Q: The target is a HEAT repeat-containing protein from Oxalobacteraceae.

Target sequence: MDSALRQLLDDKLHDVPRLYQLAGVTPATIKRYILDGMAAAIDEADWEAWHTLLAMAGTIVHPQTRADVLNALLLMPGHELHQEVTRAIQELGSPSSVPCIRAVLEGGFDFLEYTCSDDNVIAKWFSHALASIGTPEAIELIKEYADSGNAGIASEMRYRLGKLGG

Starting minibinder: MSFLEREAEELKGEDENRYWEVKDLIDLVYKLKDLIRKARSSGLSPSEEKKMEMLIRAIAREARRFGIEFERLFEDE

Computed backbone of the complex, before any changes:
């Protein structure tokens, strides 16, 4: 992302019509702009662009479109914002994120090694998000991974079940 | 009490997500301190040196996110 454009976008995060005008996007194209932009910024190791693009996702008014972007960013290796993305998933509470969280739990945390965090710490991001979503499917996922062969995941999910009564 | 431990205590009961984020940062700082102590006493393997570099980067990223100067993370009070 051009450095001057990035700075202009950062300056307009609270003025969505102007932000969209500067980026040349509409509600119909903002998802593709963010995801294509993130892929390109990963190739360039442009960490400032990662933050700007994630912040732009927060301006998406339509909840399912915002969830679709966050879900894709959660599964996208190479950026260093997965904790922030998971926190946004937790705050949005969309049930559509449950299959994506399952995919990370199944695939393992190797792509998150940059965090230097133990598996139980990373699993805590997901246990909080799943509890916030709170659907039967989210609760069943917590129950399933309480018996995970990964000790960090299992211990965190079992702790979370205790907090939920069950 | 370290600077970060005091910050965590102020967040307890006030902001659960930020409390855990600071607790996680404290853990990273302790991991780095342990590696530094090992480096001084017996040296590090190549894989441990790589872990230390990654850990410094992770801590710096978190410090920037919290608006805390990197050097302050190692202060004792």
């Amino acid at each position: 992302m051009d450095s001057a454009l990035r700075q202009l976008l950062d300056d307009k995060l609270h003025d969505v019509p102007r932000l969209y005008q500067l980026a040349g996007v509409t509600p119909a194209t903002i998802k593709r702009y963010i995801l294509d932009g993130m892929a390109a910024a990963i190739d360039e190791a442009d960490w400032e662009a990662w933050h700007t693009l994630l912040a732009m996702a927060g301006t998406i008014v339509h909840p399912q479109t915002r969830a679709d972007v966050l879900n894709a960013l959660l599964l996208m290796p190479g950026h260093e914002l997965h904790q922030e993305v998971t926190r946004a998933i937790q705050e949005l509470g969309s049930p559509s994120s449950v299959p994506c969280i399952r995919a990370v739990l199944e695939g393992g945390f190797d792509f998150l090694e940059y965090t230097c965090s133990d598996d139980n710490v990373i699993a805590k991001w997901f246990s909080h998000a799943l509890a916030s979503i709170g659907t039967p499917e989210a609760i069943e996922l917590i129950k399933e991974y309480a018996d995970s062969g990964n000790a960090g995941i299992a211990s965190e999910m079992r702790y979370r079940l205790g907090k939920l009564g069950g | 009490m370290s600077f970060l431990e005091r910050e965590a205590e102020e967040l307890k009961g006030e902001d659960e997500n930020r409390y855990w984020e600071v607790k996680d940062l404290i853990d990273l700082v302790y991991k780095l301190k342990d590696l530094i102590r090992k480096a001084r006493s017996s040296g590090l393997s190549p894989s441990e040196e790589k872990k230390m570099e990654m850990l410094i980067r992770a801590i710096a990223r978190e410090a920037r996110r919290f608006g805390i100067e990197f050097e302050r993370l190692f202060e004792d009070e």

A: All structures and binding changes discussed here are computed predictions, not measurements.

Q: What does M54->Q + R64->I do to the binder?

A: M54 rests against target E113 and Y114, and R64 against target W47. Predicted binding is weaker. Q54 only grazes the target and I64 makes no lasting contact, so lost packing is the likely cost.

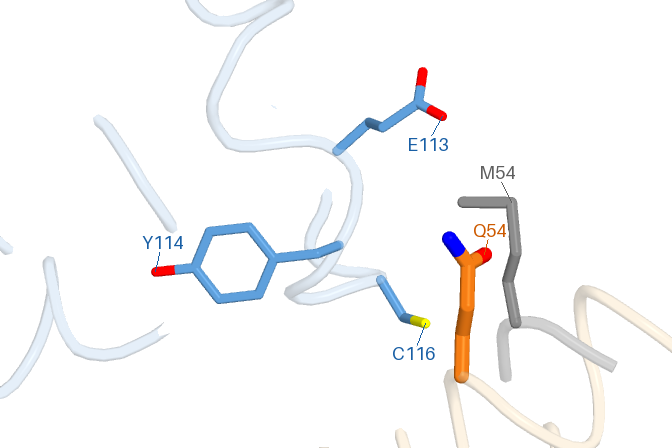
M54->Q near target E113, Y114 and C116, with the old side chain gray, the new orange and target residues blue. Here and below, any dashes link polar atoms that lie close in one sampled model; only those that persist from model to model count as bonds in the text.

Q: What about A58->W + R65->A?

A: A58 brushes target Y114 and T115, while R65 forms a salt bridge with target E84. This mutant is expected to reduce affinity. W58 packs against both neighbors and hydrogen-bonds to T115's backbone, but that apparently cannot offset losing R65's bridge and some packing by binder M54 and R61.

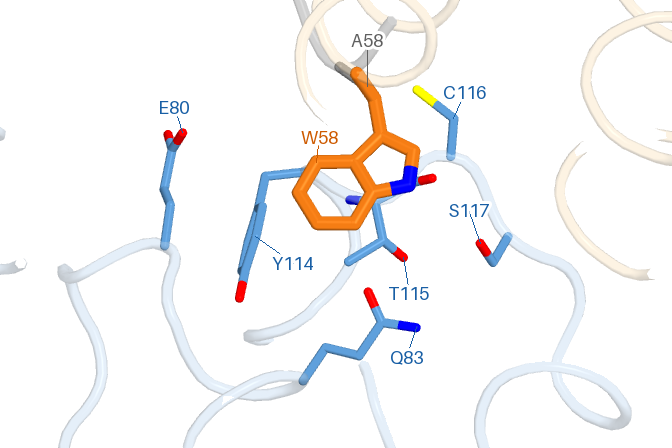
A58->W beside target Y114, T115 and C116.

Q: And E21->Q + R57->K?

A: E21 pairs with target R87, and R57 with target E80. Binding is predicted to weaken. K57 keeps its salt bridge, whereas neutral Q21 hardly engages R87, which may explain the loss.

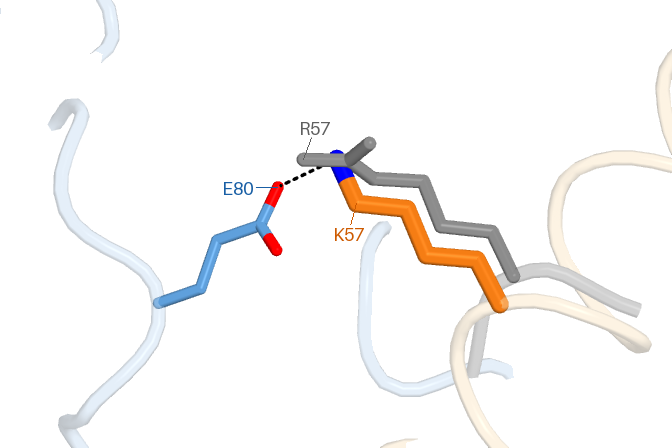
R57->K beside target E80.

Q: How does N17->Q + E21->D fare?

A: Both original residues contact target R87, and N17 also hydrogen-bonds to target Q90. Predicted binding is stronger, and this becomes the working design. D21 preserves the salt bridge, while the longer Q17 keeps Q90 and reaches target H128. Binder E16, D24 and R64 gain contacts with target Y159, K124 and H51, respectively, so the benefit may be spread across the interface.

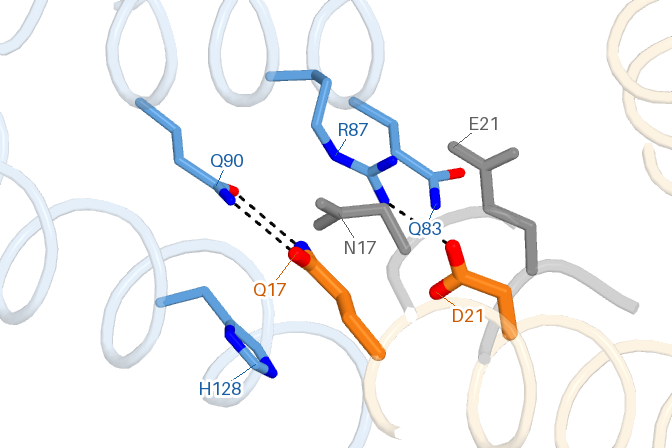
N17->Q + E21->D among target Q83, R87, Q90 and H128.

Q: What happens with L28->Y + K31->R?

A: L28 sits against target C116, and K31 pairs with target D118. The substitutions are expected to reduce affinity. Y28 hydrogen-bonds to target S117 and R31 to the C116 backbone, perhaps a poor exchange for hydrophobic packing and a salt bridge.

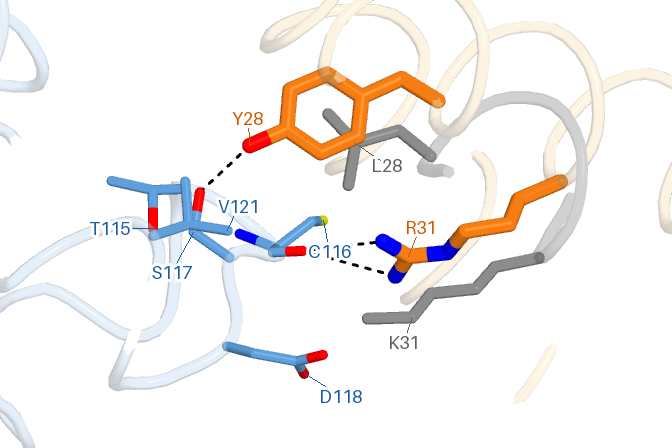
L28->Y + K31->R near target C116, S117 and D118.

Q: And K31->R + S47->A + E62->N?

A: K31 bridges to target D118, S47 has no stable contact, and E62 skims target Q83. This combination is expected to enhance affinity and becomes the working design. R31 bonds to target C116's backbone. Binder D21 and D24 trade salt bridges for hydrogen bonds to target Q83 and S117, and binder R65 also bonds to Q83. That network may help, though no single substitution can be credited.

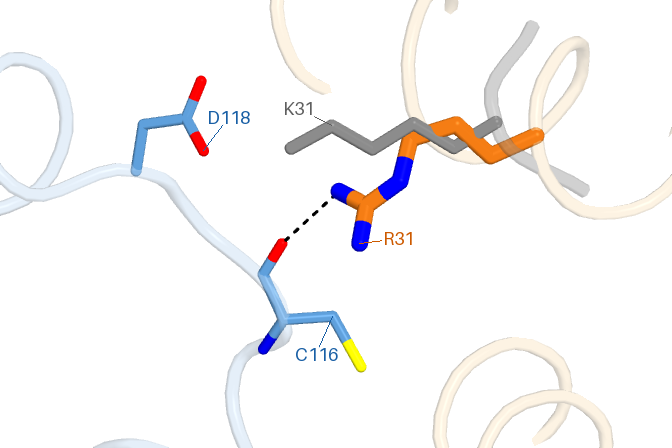
K31->R beside target C116 and D118.

Q: What does E16->R + K51->Y + L55->T do?

A: E16 hydrogen-bonds to target Y159; L55 lies against target C116, which K51 only grazes. Predicted binding is much weaker. R16 keeps the bond but brings positive charge near target K163, while Y51 and T55 scarcely reach C116. Repulsion and lost hydrophobic contact probably both contribute.

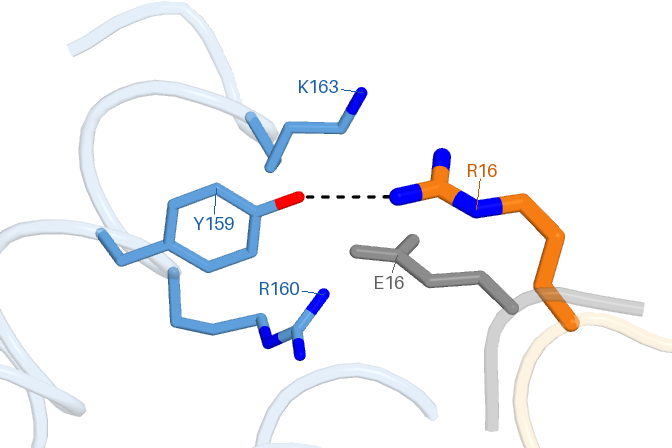
E16->R near target Y159, R160 and K163.

Q: How about D24->L + A58->E + R65->P?

A: D24 contacts target S117 and V121, A58 target C116, and R65 target Q83 and E84. The mutant is expected to reduce affinity sharply. L24 retains only V121, P65 disengages, and E58 approaches the target's negative E80, which loses its bridge to binder R61. Charge repulsion is a plausible cause, and proline may also distort the helix.

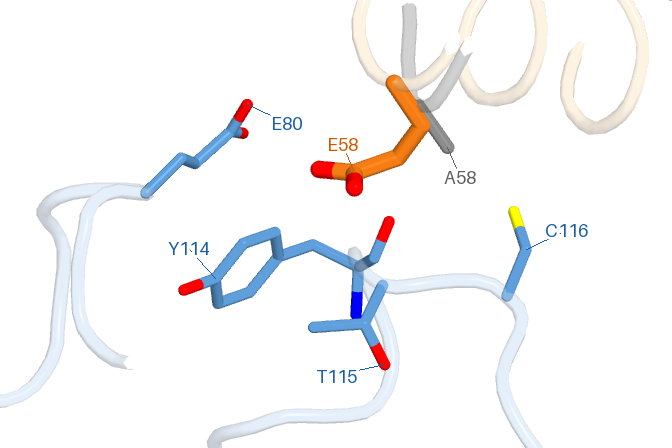
A58->E near target E80, Y114 and T115.

Q: What comes of S2->T + W20->S + N62->Q?

A: Of these, only W20 has a steady partner, target K124. Predicted binding is about the same, so the working design stays. S20 still touches K124 and adds a hydrogen bond to it, while Q62 bonds to target Q83. The large aromatic ring seems dispensable in this combination.

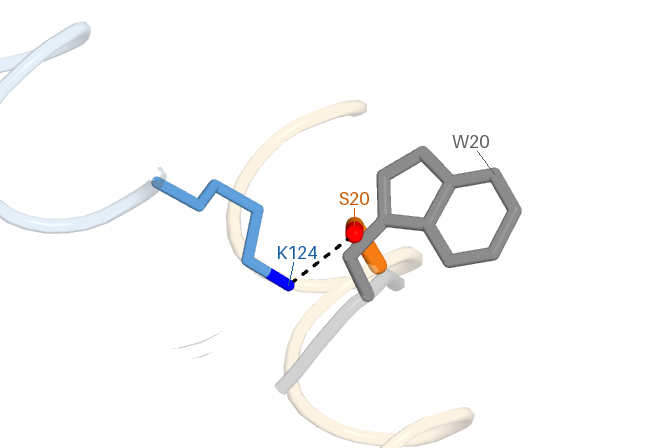
W20->S beside target K124.

Q: And M54->W + R57->I?

A: M54 nestles against target E113 and C116, and R57 pairs with target E80. Binding is predicted to be far weaker. W54 keeps only E113, and uncharged I57 cannot form the salt bridge. Both losses probably matter, as may binder R61's lost bond to target Y114's backbone.

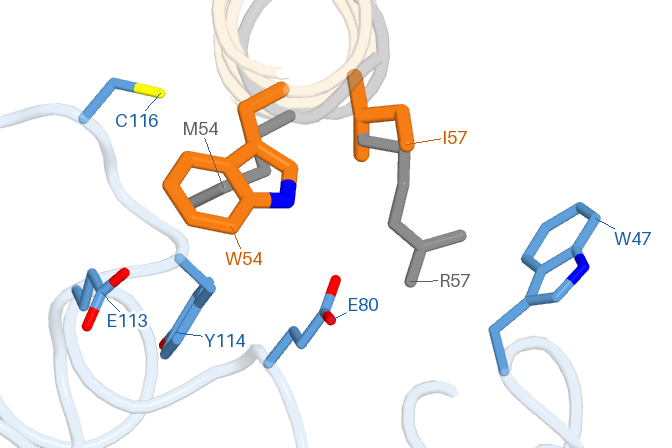
M54->W + R57->I near target E80, E113 and C116.

Q: What about M52->K + I56->T + R65->M?

A: M52 and I56 lack stable target contacts, while R65 meets target Q83 and E84. Expected affinity is essentially unchanged, and the mutant is not kept. M65 lies along target Q83, E84 and R87, suggesting that a long side chain can serve here without a charge.

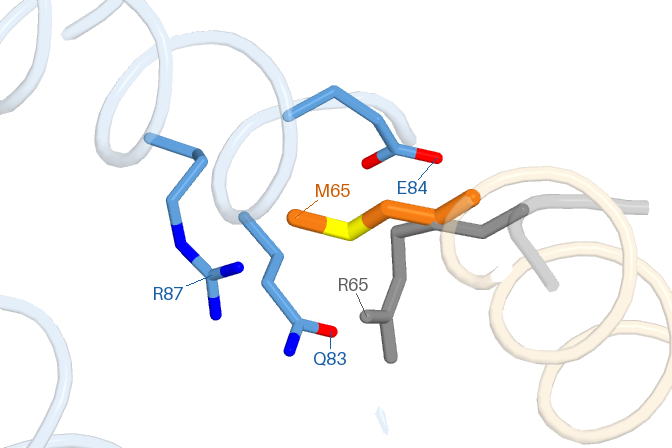
R65->M beside target Q83, E84 and R87.

Q: How does A58->S + R61->E turn out?

A: A58 touches target C116; R61 bridges to target E80 and bonds to target Y114's backbone. Predicted binding is weaker. S58 and E61 hydrogen-bond to target T115 and H51, respectively, but E61 sits near target E84. Reversing the charge beside this acidic patch likely outweighs the new bonds.

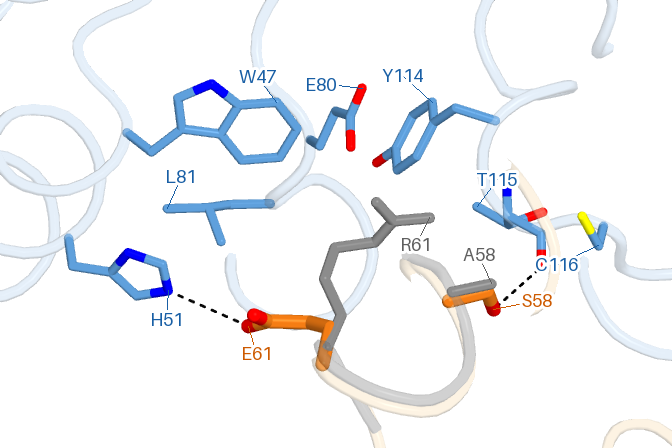
A58->S + R61->E near target H51, E80, Y114 and T115.

Q: And M52->K + F70->Y?

A: Neither original residue holds on to the target. Predicted binding stays level, and the working design stands. The replacements make no steady contacts either, which probably explains the result.

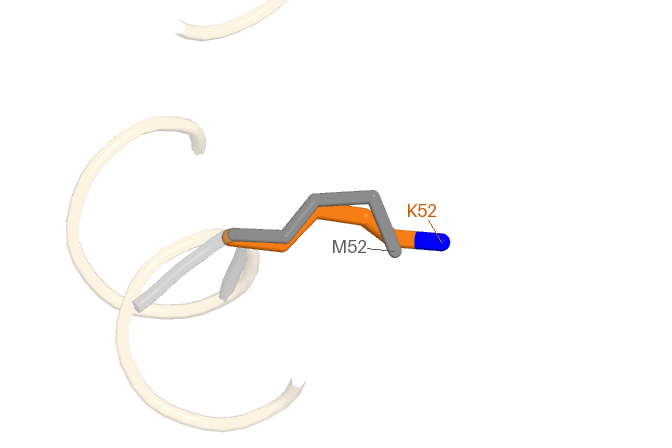
M52->K, with no target residue close enough to draw.

Q: What does E10->R + D21->E + R31->K do?

A: E10 has no stable target partner, D21 bonds to target Q83, and R31 to target C116's backbone. No appreciable change in affinity is expected, so nothing carries forward. E21 pairs with target R87, while K31 only brushes target C116 and D118. The gains and losses may cancel.

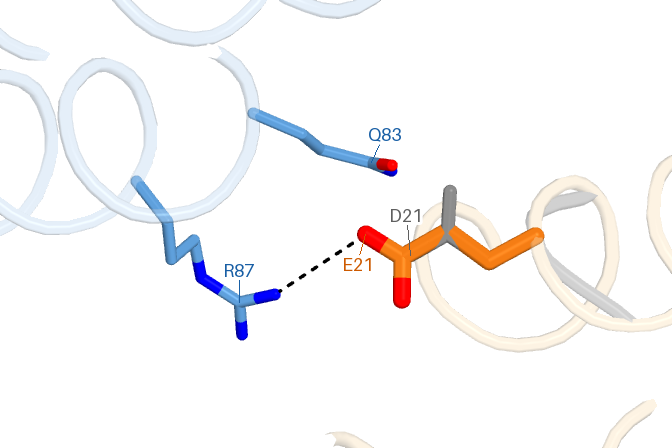
D21->E beside target Q83 and R87.

Q: How about A58->L + R61->M?

A: A58 fits against target C116, and R61 engages target E80 and Y114. This pair is expected to reduce affinity greatly. The binder cannot be placed reliably, so contacts offer no explanation, though losing the positive charge or crowding position 58 could be responsible.

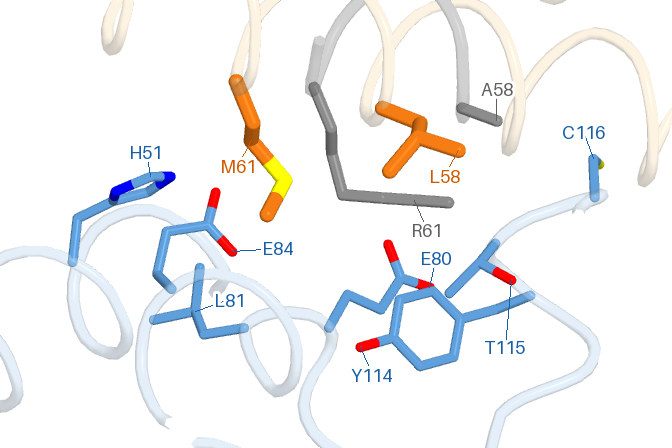
A58->L + R61->M with target E80, Y114 and C116.

Q: And L28->F + R57->A + R65->G?

A: L28 touches target C116, R57 target E80, and R65 target Q83 and E84. The prediction is weaker binding. F28 still meets C116, but A57 and G65 lose their partners, pointing to the missing arginines as the likelier cause.

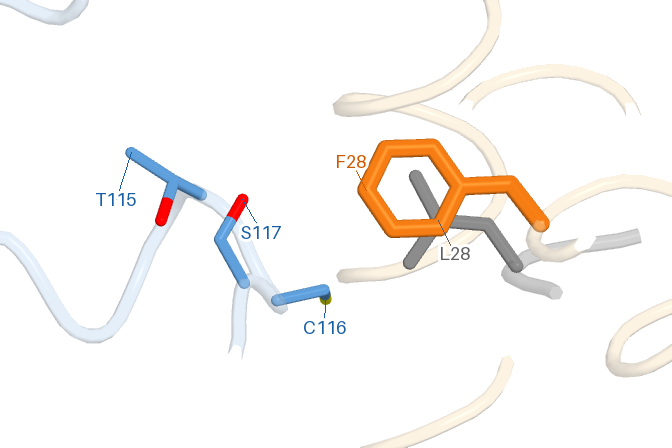
L28->F beside target T115, C116 and S117.

Q: What happens with E16->F + D21->G + R61->D?

A: E16 bonds to target Y159, D21 to target Q83, and R61 to target E80 and Y114. Predicted binding is much weaker. The modelled complex is too uncertain to read contacts from. An acid facing E80 could be repelled, but the substitutions' effects cannot be separated.

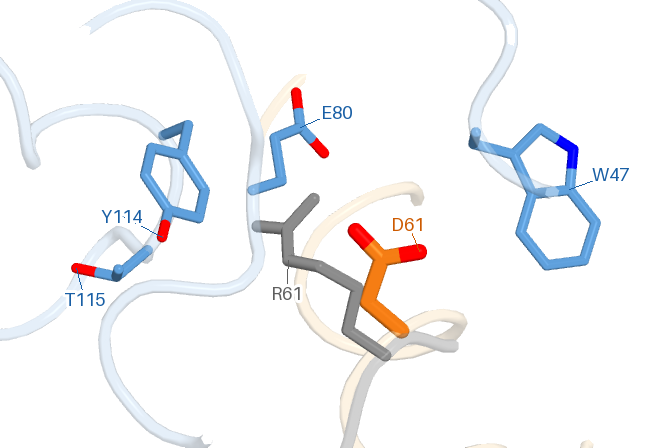
R61->D with target W47, E80, Y114 and T115.

Q: Which design comes out best overall?

A: It carries N17->Q + E21->D + K31->R + S47->A + E62->N. Its interface is confidently modelled, and its predicted binding is much stronger than the starting binder's.

Final sequence: MSFLEREAEELKGEDEQRYWDVKDLIDLVYRLKDLIRKARSSGLSPAEEKKMEMLIRAIARNARRFGIEFERLFEDE

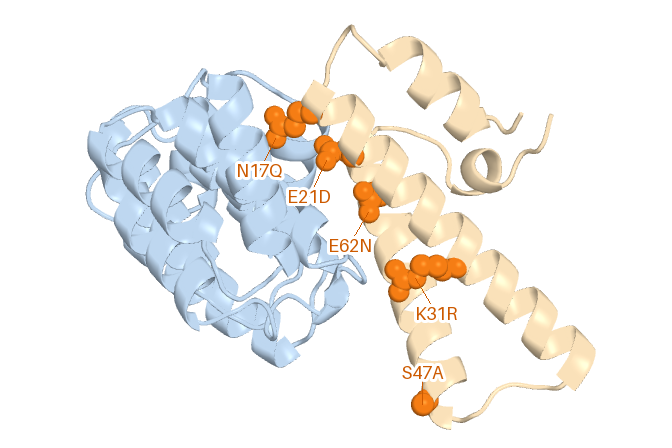
The final complex, with the target pale blue, the binder pale orange and side chains that differ from the start as orange spheres.

Q: What does this target want from a binder?

A: The predictions favor positive side chains at binder positions 57 and 61, on the third helix, facing target E80. Every mutant that removes either charge has weaker predicted binding, though always alongside other substitutions. They also favor a long side chain at 65, arginine or methionine, and hydrophobic packing around target C116 from binder L28, M54, L55 and a small A58.

On the binder's second helix, the preference is largely polar: E16 toward target Y159, Q17 toward target Q90 and H128, an acid at 21 near target Q83 and R87, and D24 toward target S117. Position 31 appears to accept arginine or lysine, and 20 tryptophan or serine.

The predictions argue against acids at binder 58 or 61, positive charge near target K163, thinning the packing around target C116, and alanine, glycine or proline at binder 65.